Mutational analysis of a minibinder against an oomycete SWIM-type domain-containing protein

The target, a SWIM-type domain-containing protein from Oomycota or possibly one domain of it, has the sequence: MTDALGASVLRHVLQDVKAHGGAFTETHGHLLATLSEADLQLLQSASELVERRTVTKVTAVPSGRVFFRINSLNQFHQHQHSDSFDTSMESSSGPSYYNCFDHYCSCVTFHQTTVMDPSAMCKHMVALLLADASGKCVAMTIQDVDLPKMLGPAAPDQTY

The starting design is a 63-residue minibinder: MKEKKKKKVKKIVKLIFRIFKRLFRIFANKSGNPEEQKKILYKLFIVMVKVHVKRFLKEEEKQ

Backbone model:
């Protein structure tokens, strides 16, 4: 969804804001001003995900491994209320959540875009950076043994 | 400025304003100095509006 410059700017600014305890500087403003209108719309969408507390930081113990899980906003609308015809496949058949890392998201947009632009970010990747920089992640702790169940091919919500 | 240009400028300003309202709510108490953060975020808002409106108007002159 971002172009290469927009992705670089967003990563730098949000990582630097994190390193400074969530504090923005005037330099961050000049950098953010270089974003395209499309990148700004992406930032708006990502900020909504953060404000609604959809971003969970999952930490596995004892390894300390981290991934992020982002709940789909469509799940909050309850898919059976949005169906206008049978339940065969169309409505609410999208994933309930997305698994994200620093350079990966399980969403369709990421997979379709990264072939053409490996540096691009989807709104979920921007949301994890925002949530991490602001400390607005929901915290979750799991055992290392459970990591394959949450991330592996046996996680059916991710296959869509 | 034509009515179409005025509508687009309003849309750009509204988008940027919405972003900064959300950023303020997300980051307001994080730094421990919310008045300083408010000043910085307001300056960010002003800079972004100036740059994006100027960029839009410059593109319209090329047409």
């Amino acid at each position: 969804m971002t172009d290469a410059l927009g992705a670089s700017v967003l990563r730098h600014v949000l990582q630097d804001v994190k390193a400074h305890g969530g504090a923005f500087t005037e330099t961050h403003g000049h950098l953010l001003a270089t974003l395209s209108e499309a990148d700004l719309q992406l930032l708006q969408s990502a900020s909504e995900l953060v404000e609604r507390r959809t971003v969970t930081k999952v930490t596995a113990v004892p390894s300390g491994r981290v991934f992020f899980r982002i709940n789909s906003l469509n799940q909050f609308h309850q898919h059976q209320h949005s169906d206008s015809f049978d339940t065969s496949m169309e409505s609410s058949s999208g994933p309930s959540y997305y698994n994200c890392f620093d350079h990966y998201c399980s969403c369709v947009t990421f997979h379709q875009t990264t072939v053409m632009d490996p540096s691009a970010m989807c709104k979920h990747m921007v949301a994890l950076l925002l949530a991490d920089a602001s400390g607005k992640c929901v915290a979750m702790t799991i055992q290392d043994v459970d990591l394959p169940k949450m991330l592996g091919p046996a996680a059916p919500d991710q296959t869509y | 400025m034509k009515e179409k240009k005025k509508k687009k400028v309003k849309k750009i300003v509204k988008l940027i304003f919405r972003i900064f309202k959300r950023l303020f709510r997300i980051f307001a108490n994080k730094s421990g100095n919310p008045e300083e953060q408010k000043k910085i975020l307001y300056k960010l808002f002003i800079v972004m509006v100036k740059v994006h409106v100027k960029r839009f108007l410059k593109e319209e002159e090329k047409q």

The site is largely helical. The binder's first helix runs along target residues L40, L43, Q44, S47 and E51 and places its own F27 among target V17, F24 and L130. Its second helix follows the target from A23 to L35. Structures and binding outcomes alike are computed predictions, with no experiment behind them. Each design is made from, and compared with, the running best, which is initially the starting design.

According to the structural model, I to D at position 19 greatly decreases binding to the target. The isoleucine, on the first helix, rests against target L40, L43 and Q44, whereas the variant cannot be placed reliably on the target. Burying a carboxylate beside leucines is probably too costly, and the mutation is discarded.

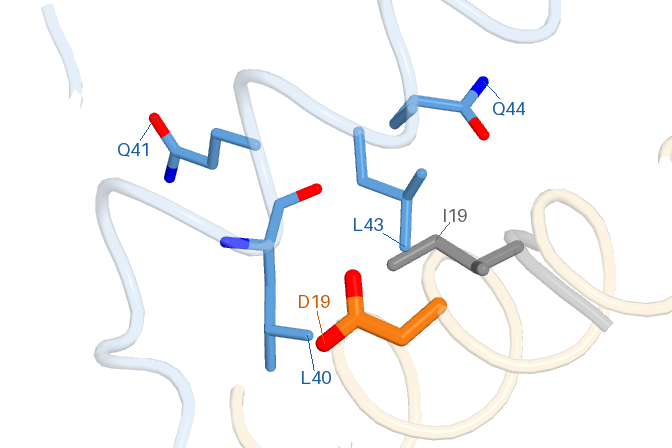
I to D at position 19, laid onto the earlier pose, with the old side chain gray, the new one orange and target L40, Q41, L43 and Q44 blue. In every panel, a dashed line is a polar contact in that particular model; a bond that most other predictions lack is treated as absent in the text.

The design with F to Y at position 27, K to A at position 30 and Q to E at position 37 is a weaker predicted binder than the running best. The tyrosine hydrogen bonds to the backbone of target G22 but gives up the phenylalanine's contacts with V17, L130 and A133. Binder positions 30 and 37 both lose steady contact with the target loop from G21 to F24. Any of these losses could contribute.

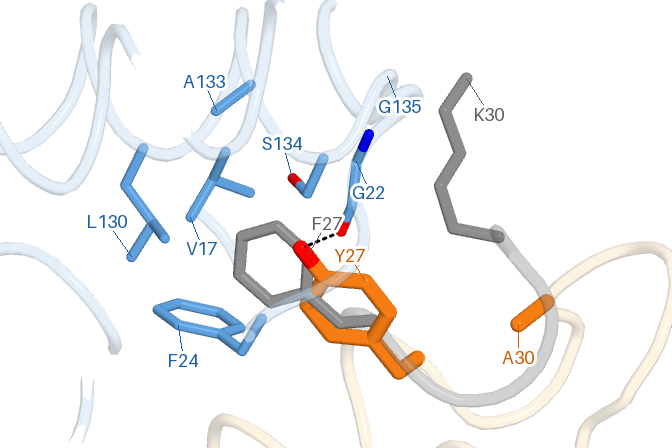
F to Y at position 27 and K to A at position 30, with target V17, G22, F24, L130 and S134.

With R to Q at position 18, I to E at position 19 and I to Q at position 26, the modelled grip on the target loosens sharply. The original residues cover the target helix from L40 to V50, and no dependable arrangement emerges without them. An acid at position 19 is again a plausible cause, although the other mutations may share the blame.

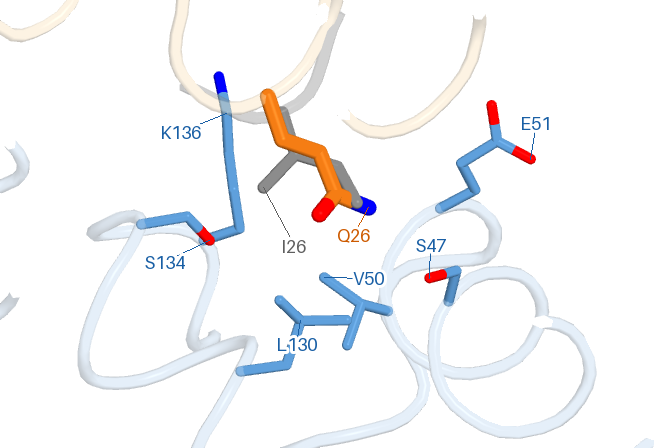
I to Q at position 26, with target S47, V50, E51 and K136.

For I to V at position 16, L to W at position 41 and L to Y at position 44, predicted affinity is diminished versus the running best. The tryptophan still meets target F24, and the tyrosine adds contact with target T25 and E26, including a hydrogen bond to the T25 backbone. However, binder V16 and L15 both lose target L40, so the gains on one helix may not repay poorer nonpolar packing on the other.

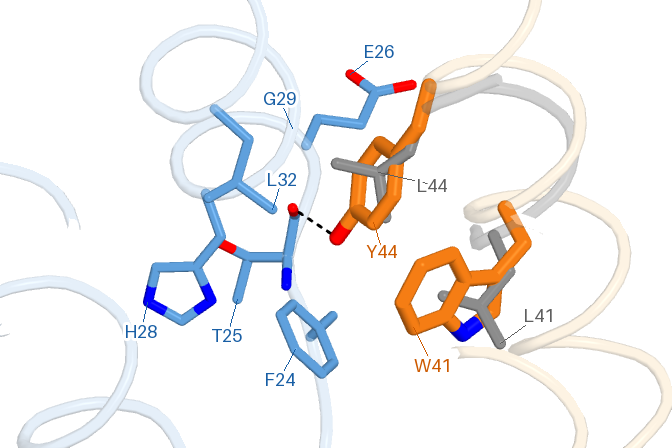
L to Y at position 44 and L to W at position 41, with target F24, T25, E26 and G29.

Once I to V at position 19 is introduced, the computed interaction persists essentially unaltered. Valine keeps target L43 and Q44 but no longer reaches L40. Set beside the acidic variants, this suggests that nonpolar character matters more here than exact size. The running best keeps its isoleucine.

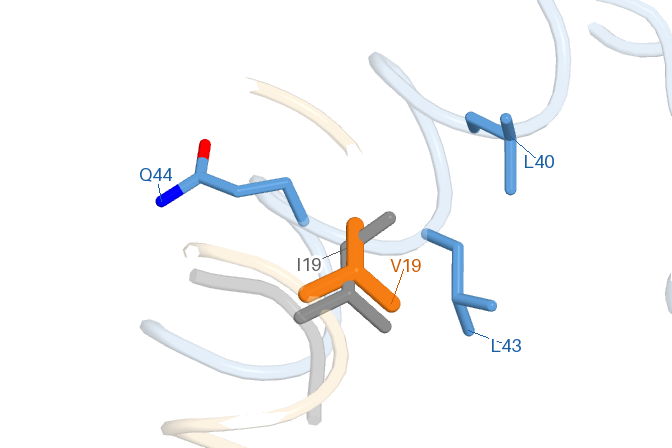
I to V at position 19, with target L40, L43 and Q44.

In the model, combining R to S at position 18, V to L at position 47 and M to Y at position 48 decreases binding severely. The serine hydrogen bonds to target Q44, the leucine settles against H30 and A33, and the tyrosine retains the methionine's partners L32, A33 and L40. These contacts do not explain so large a drop. The rigid ring may fit poorly, since binder R55 shifts a backbone hydrogen bond from target A33 to T34.

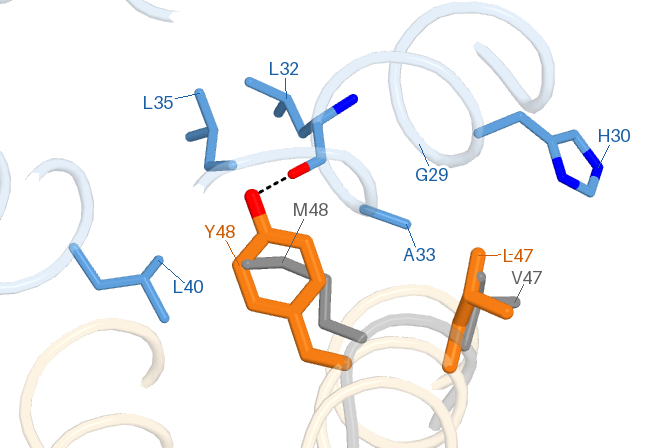
M to Y at position 48 and V to L at position 47, with target H30, L32, A33 and L40.

As a variant of the running best, the design with F to Y at position 27, Q to L at position 37 and K to E at position 43 is expected to be a weaker binder. This time the tyrosine keeps the phenylalanine's contacts, while the leucine lies against target F24. The salt bridge from binder position 43 to target E26 disappears. Like charges there, or a hydroxyl in the largely nonpolar pocket, could account for the loss.

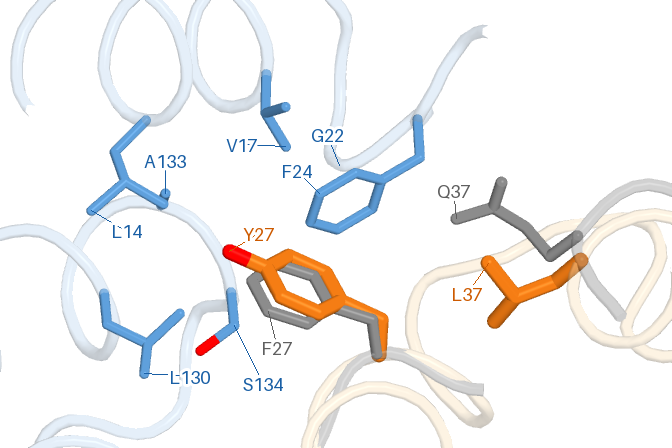
F to Y at position 27 and Q to L at position 37, with target V17, F24, L130 and A133.

With Q to L at position 37 alone, the predicted grip tightens. The glutamine, on the second helix, touches target A23 and hydrogen bonds to the backbone of F24. Leucine exchanges these for nonpolar contact with F24, apparently a favorable trade, and binder I40 now also reaches target E26. This design becomes the running best, and it implies that the preceding loss arises from position 27, position 43 or both.

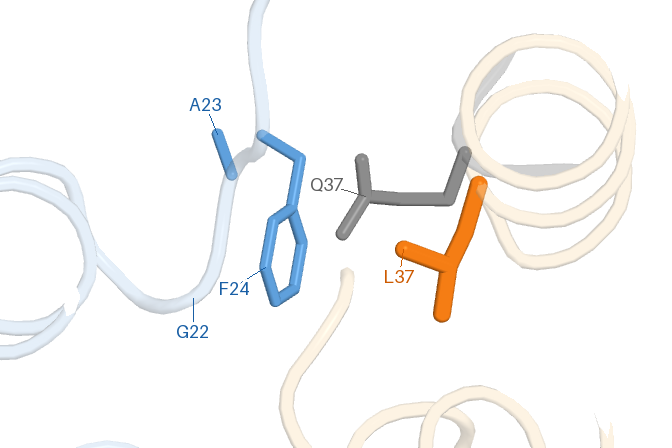
Q to L at position 37, with target G22, A23 and F24.

For N to E at position 29, computed affinity stays about that of the running best. The asparagine, on the first helix, only grazes target K136, whereas the glutamate forms salt bridges with target R53 and K136. Ion pairs often return little more than the cost of displacing water, which may be the case here. The mutation is not kept.

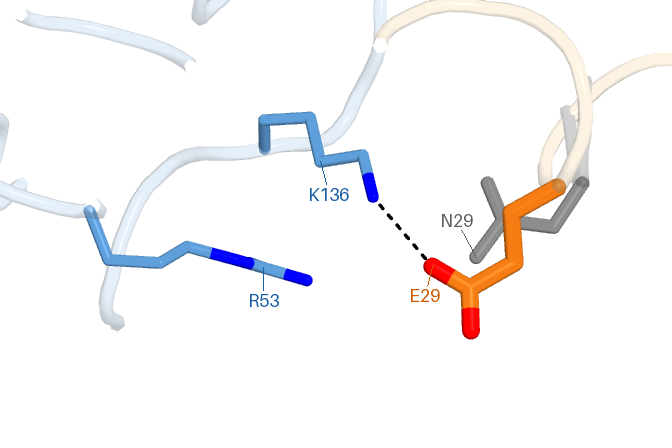
N to E at position 29, with target R53 and K136.

Once S to N at position 31, L to M at position 44 and V to L at position 47 are introduced, the modelled interaction strengthens. The asparagine, in the binder's loop, brushes target G22 and A23, and the methionine keeps the contacts with F24 and G29. Leucine at position 47 sits against target H30 and A33, which the shorter valine scarcely reaches. That added packing is a plausible explanation, but no design isolates it. All three mutations join binder L37 in the new running best.

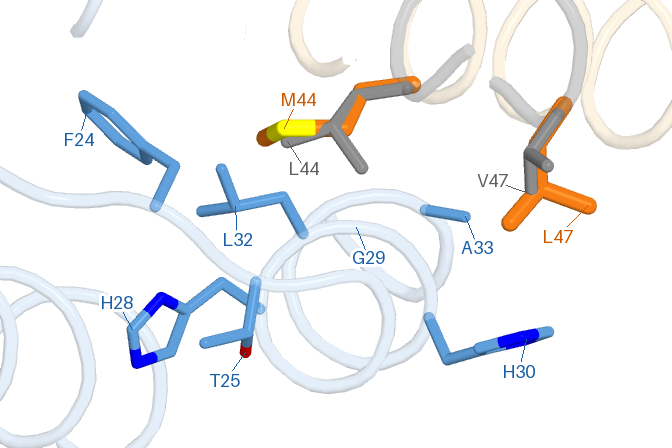
L to M at position 44 and V to L at position 47, with target F24, G29, H30 and A33.

According to the structural model, G to S at position 32 leaves binding practically unaffected. This loop position makes no lasting contact with the target as either residue, which fits the neutral result. The glycine stays.

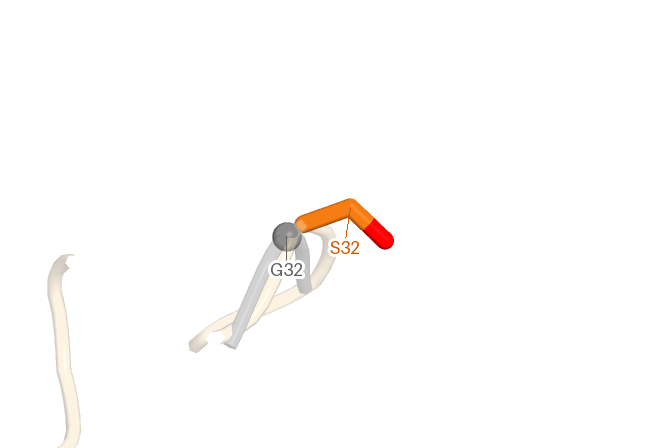
G to S at position 32, with no target residue near enough to draw.

The design with E to K at position 3 is predicted to bind about as effectively as the running best. Neither side chain, near the start of the first helix, engages the target, so the charge reversal presumably has little to act on. It is not carried forward.

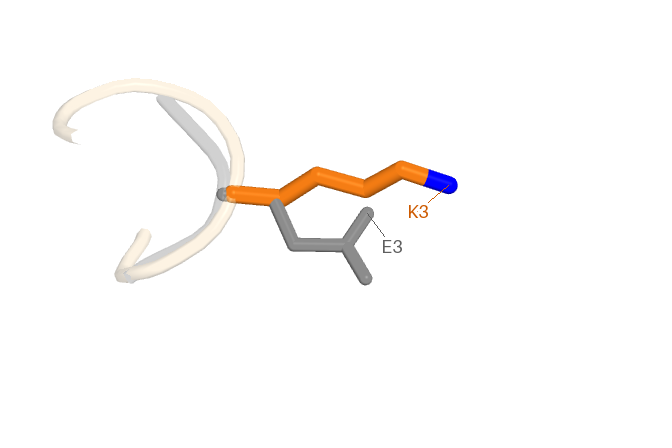
E to K at position 3, with no target residue within drawing range.

With V to D at position 51, the computed grip on the target loosens. Both residues touch target A33 from the second helix, but a methyl group offers a carboxylate no compensation for lost water, which probably explains the cost. Binder L47 also loses A33, and binder K8 loses its salt bridge to target E37.

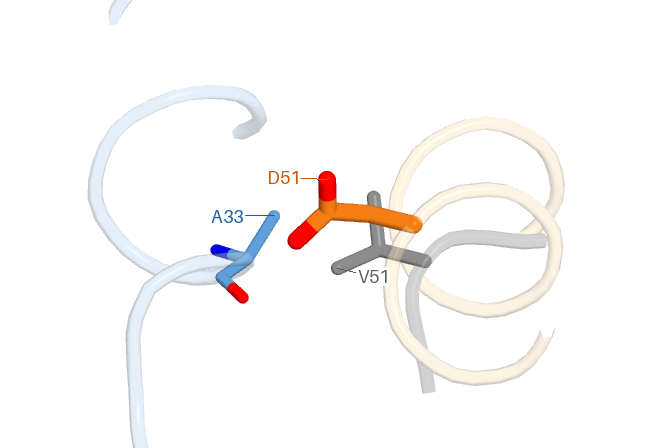
V to D at position 51, with target A33.

For F to H at position 27, predicted affinity falls below that of the running best. Histidine retains target F24 and S134 but lets go of V17, G22, L130 and A133. The smaller, more polar ring appears unable to fill the pocket as phenylalanine does.

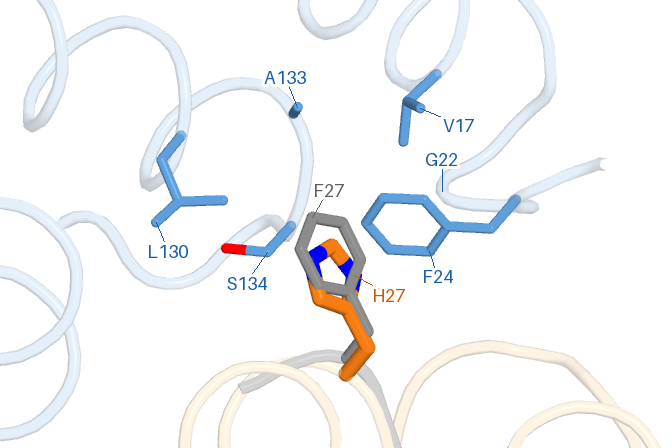
F to H at position 27, with target V17, G22, F24, L130, A133 and S134.

Once M to Q at position 48 is introduced, the modelled interaction weakens greatly. The methionine lies among target L32, A33 and L40. Glutamine hydrogen bonds to the backbone of target L32, A33 and L35 but loses the packing against L32, while binder L41 and M44 come away from target F24. As the two side chains are similar in length, the result suggests that hydrogen bonds cannot replace nonpolar burial here.

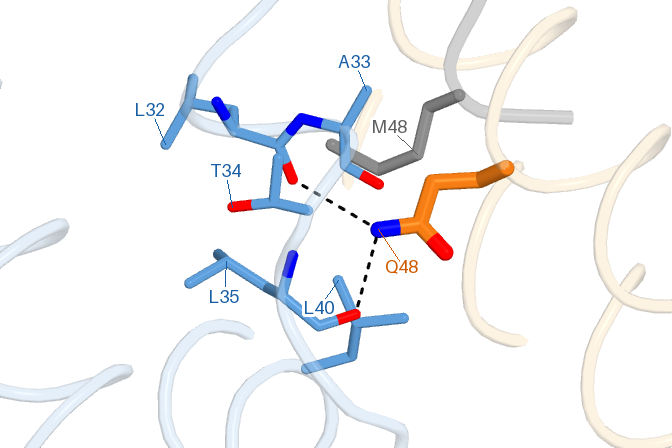
M to Q at position 48, with target L32, A33, L35 and L40.

In the model, L to I at position 15, L to S at position 47 and M to E at position 48 together decrease binding by a wide margin. The isoleucine misses target Q44, and the serine loses H30 and only skims A33. The glutamate trades packing against target L32 for a hydrogen bond to the L35 backbone. Its charge is a likely liability, given the glutamine result, though the other losses may add to it.

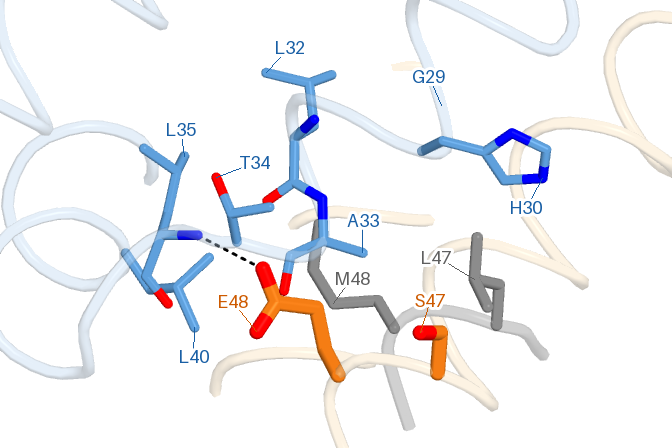
M to E at position 48 and L to S at position 47, with target H30, L32, A33, L35 and L40.

The design with I to M at position 19, R to N at position 25 and M to E at position 48 is a far weaker predicted binder than the running best. The new methionine preserves the isoleucine's contacts, and the asparagine replaces a salt bridge to target E51 with a hydrogen bond. The glutamate bonds to the backbone of target A33 but loses L40. Polarity at position 48 is again the leading suspect, although it is not tested alone here.

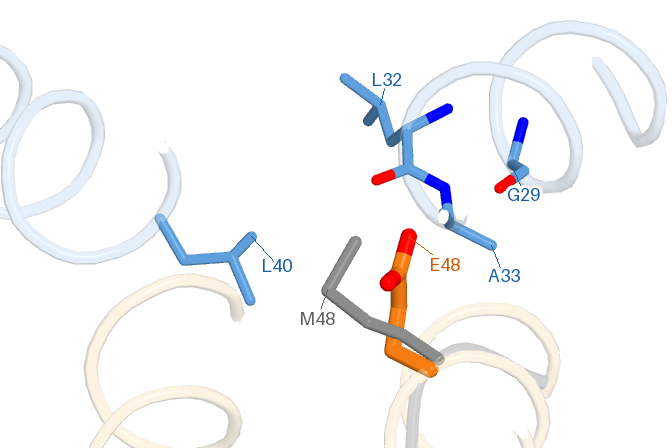
M to E at position 48, with target G29, L32, A33 and L40.

With K to S at position 30, V to W at position 51 and H to V at position 52, the grip on the target is expected to loosen. The serine hydrogen bonds to the backbone of target S134 but leaves G21, and the tryptophan, despite its bulk, still meets only A33. The new valine forfeits the histidine's contacts with target A33 and L40 and its hydrogen bond to the L35 backbone. That loss may matter most, but the effects cannot be separated.

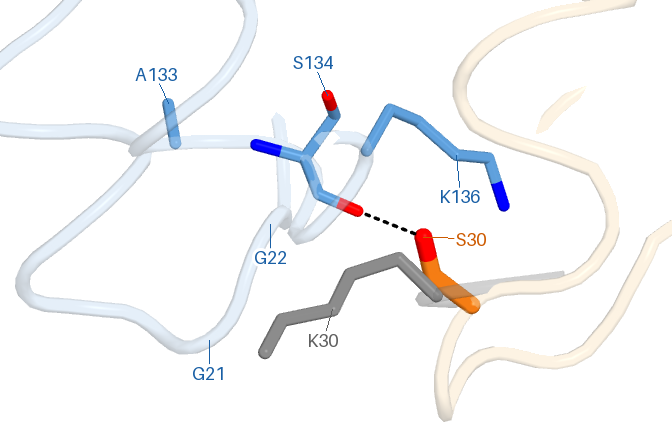
K to S at position 30, with target G21, G22 and S134.

For R to E at position 18, R to L at position 25 and L to P at position 41, computed affinity is greatly diminished. The original residues meet target Q44, E51 and F24, respectively, and the variant has no trustworthy bound position. Proline may disrupt the second helix, and removing the arginines probably reduces attraction to an acidic stretch of the target.

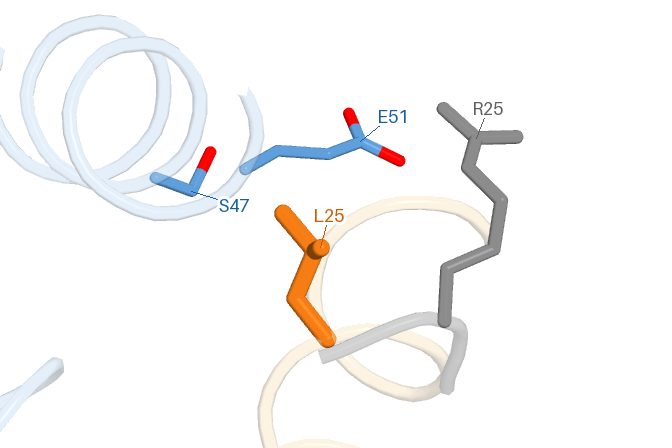
R to L at position 25, laid onto the earlier pose, with target S47 and E51.

The best design overall carries S to N at position 31, Q to L at position 37, L to M at position 44 and V to L at position 47. Its interface is modelled with confidence, and it is predicted to bind far better than the starting design.

Its sequence is: MKEKKKKKVKKIVKLIFRIFKRLFRIFANKNGNPEELKKILYKMFILMVKVHVKRFLKEEEKQ

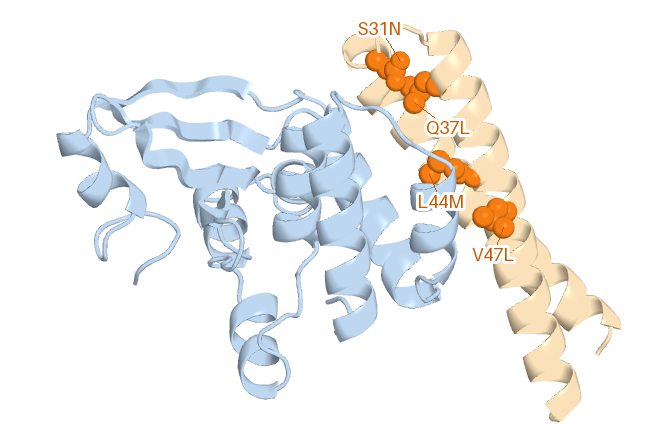
The final complex, with the target pale blue, the binder pale orange and side chains that differ from the start as orange spheres.

The predictions favor a binder that covers this site with well-fitting nonpolar side chains. On the first helix, they favor isoleucine or valine at position 19, facing target L43 and Q44, and phenylalanine at position 27, among target V17, F24 and L130. On the second, they favor methionine at position 48 against target L32, A33 and L40, valine at position 51 against A33, and leucine at position 37 against F24. Binder N31, M44 and L47 are supported only as a group.

Around this core, the best design keeps salt bridges from binder K8 to target E37, binder R22 and R25 to target E51, and binder K43 to target E26, along with hydrogen bonds from binder H52 and R55 to the target backbone, though none of these residues is tested alone. The predictions argue against acids at binder positions 19, 48 and 51, glutamine at 48 and histidine at 27. Tyrosine at 27 or 48 and proline at 41 are also suspect, on the weaker evidence of combined mutations. An extra hydrogen bond or salt bridge brings no evident predicted gain in these designs, and is best avoided where it displaces nonpolar packing.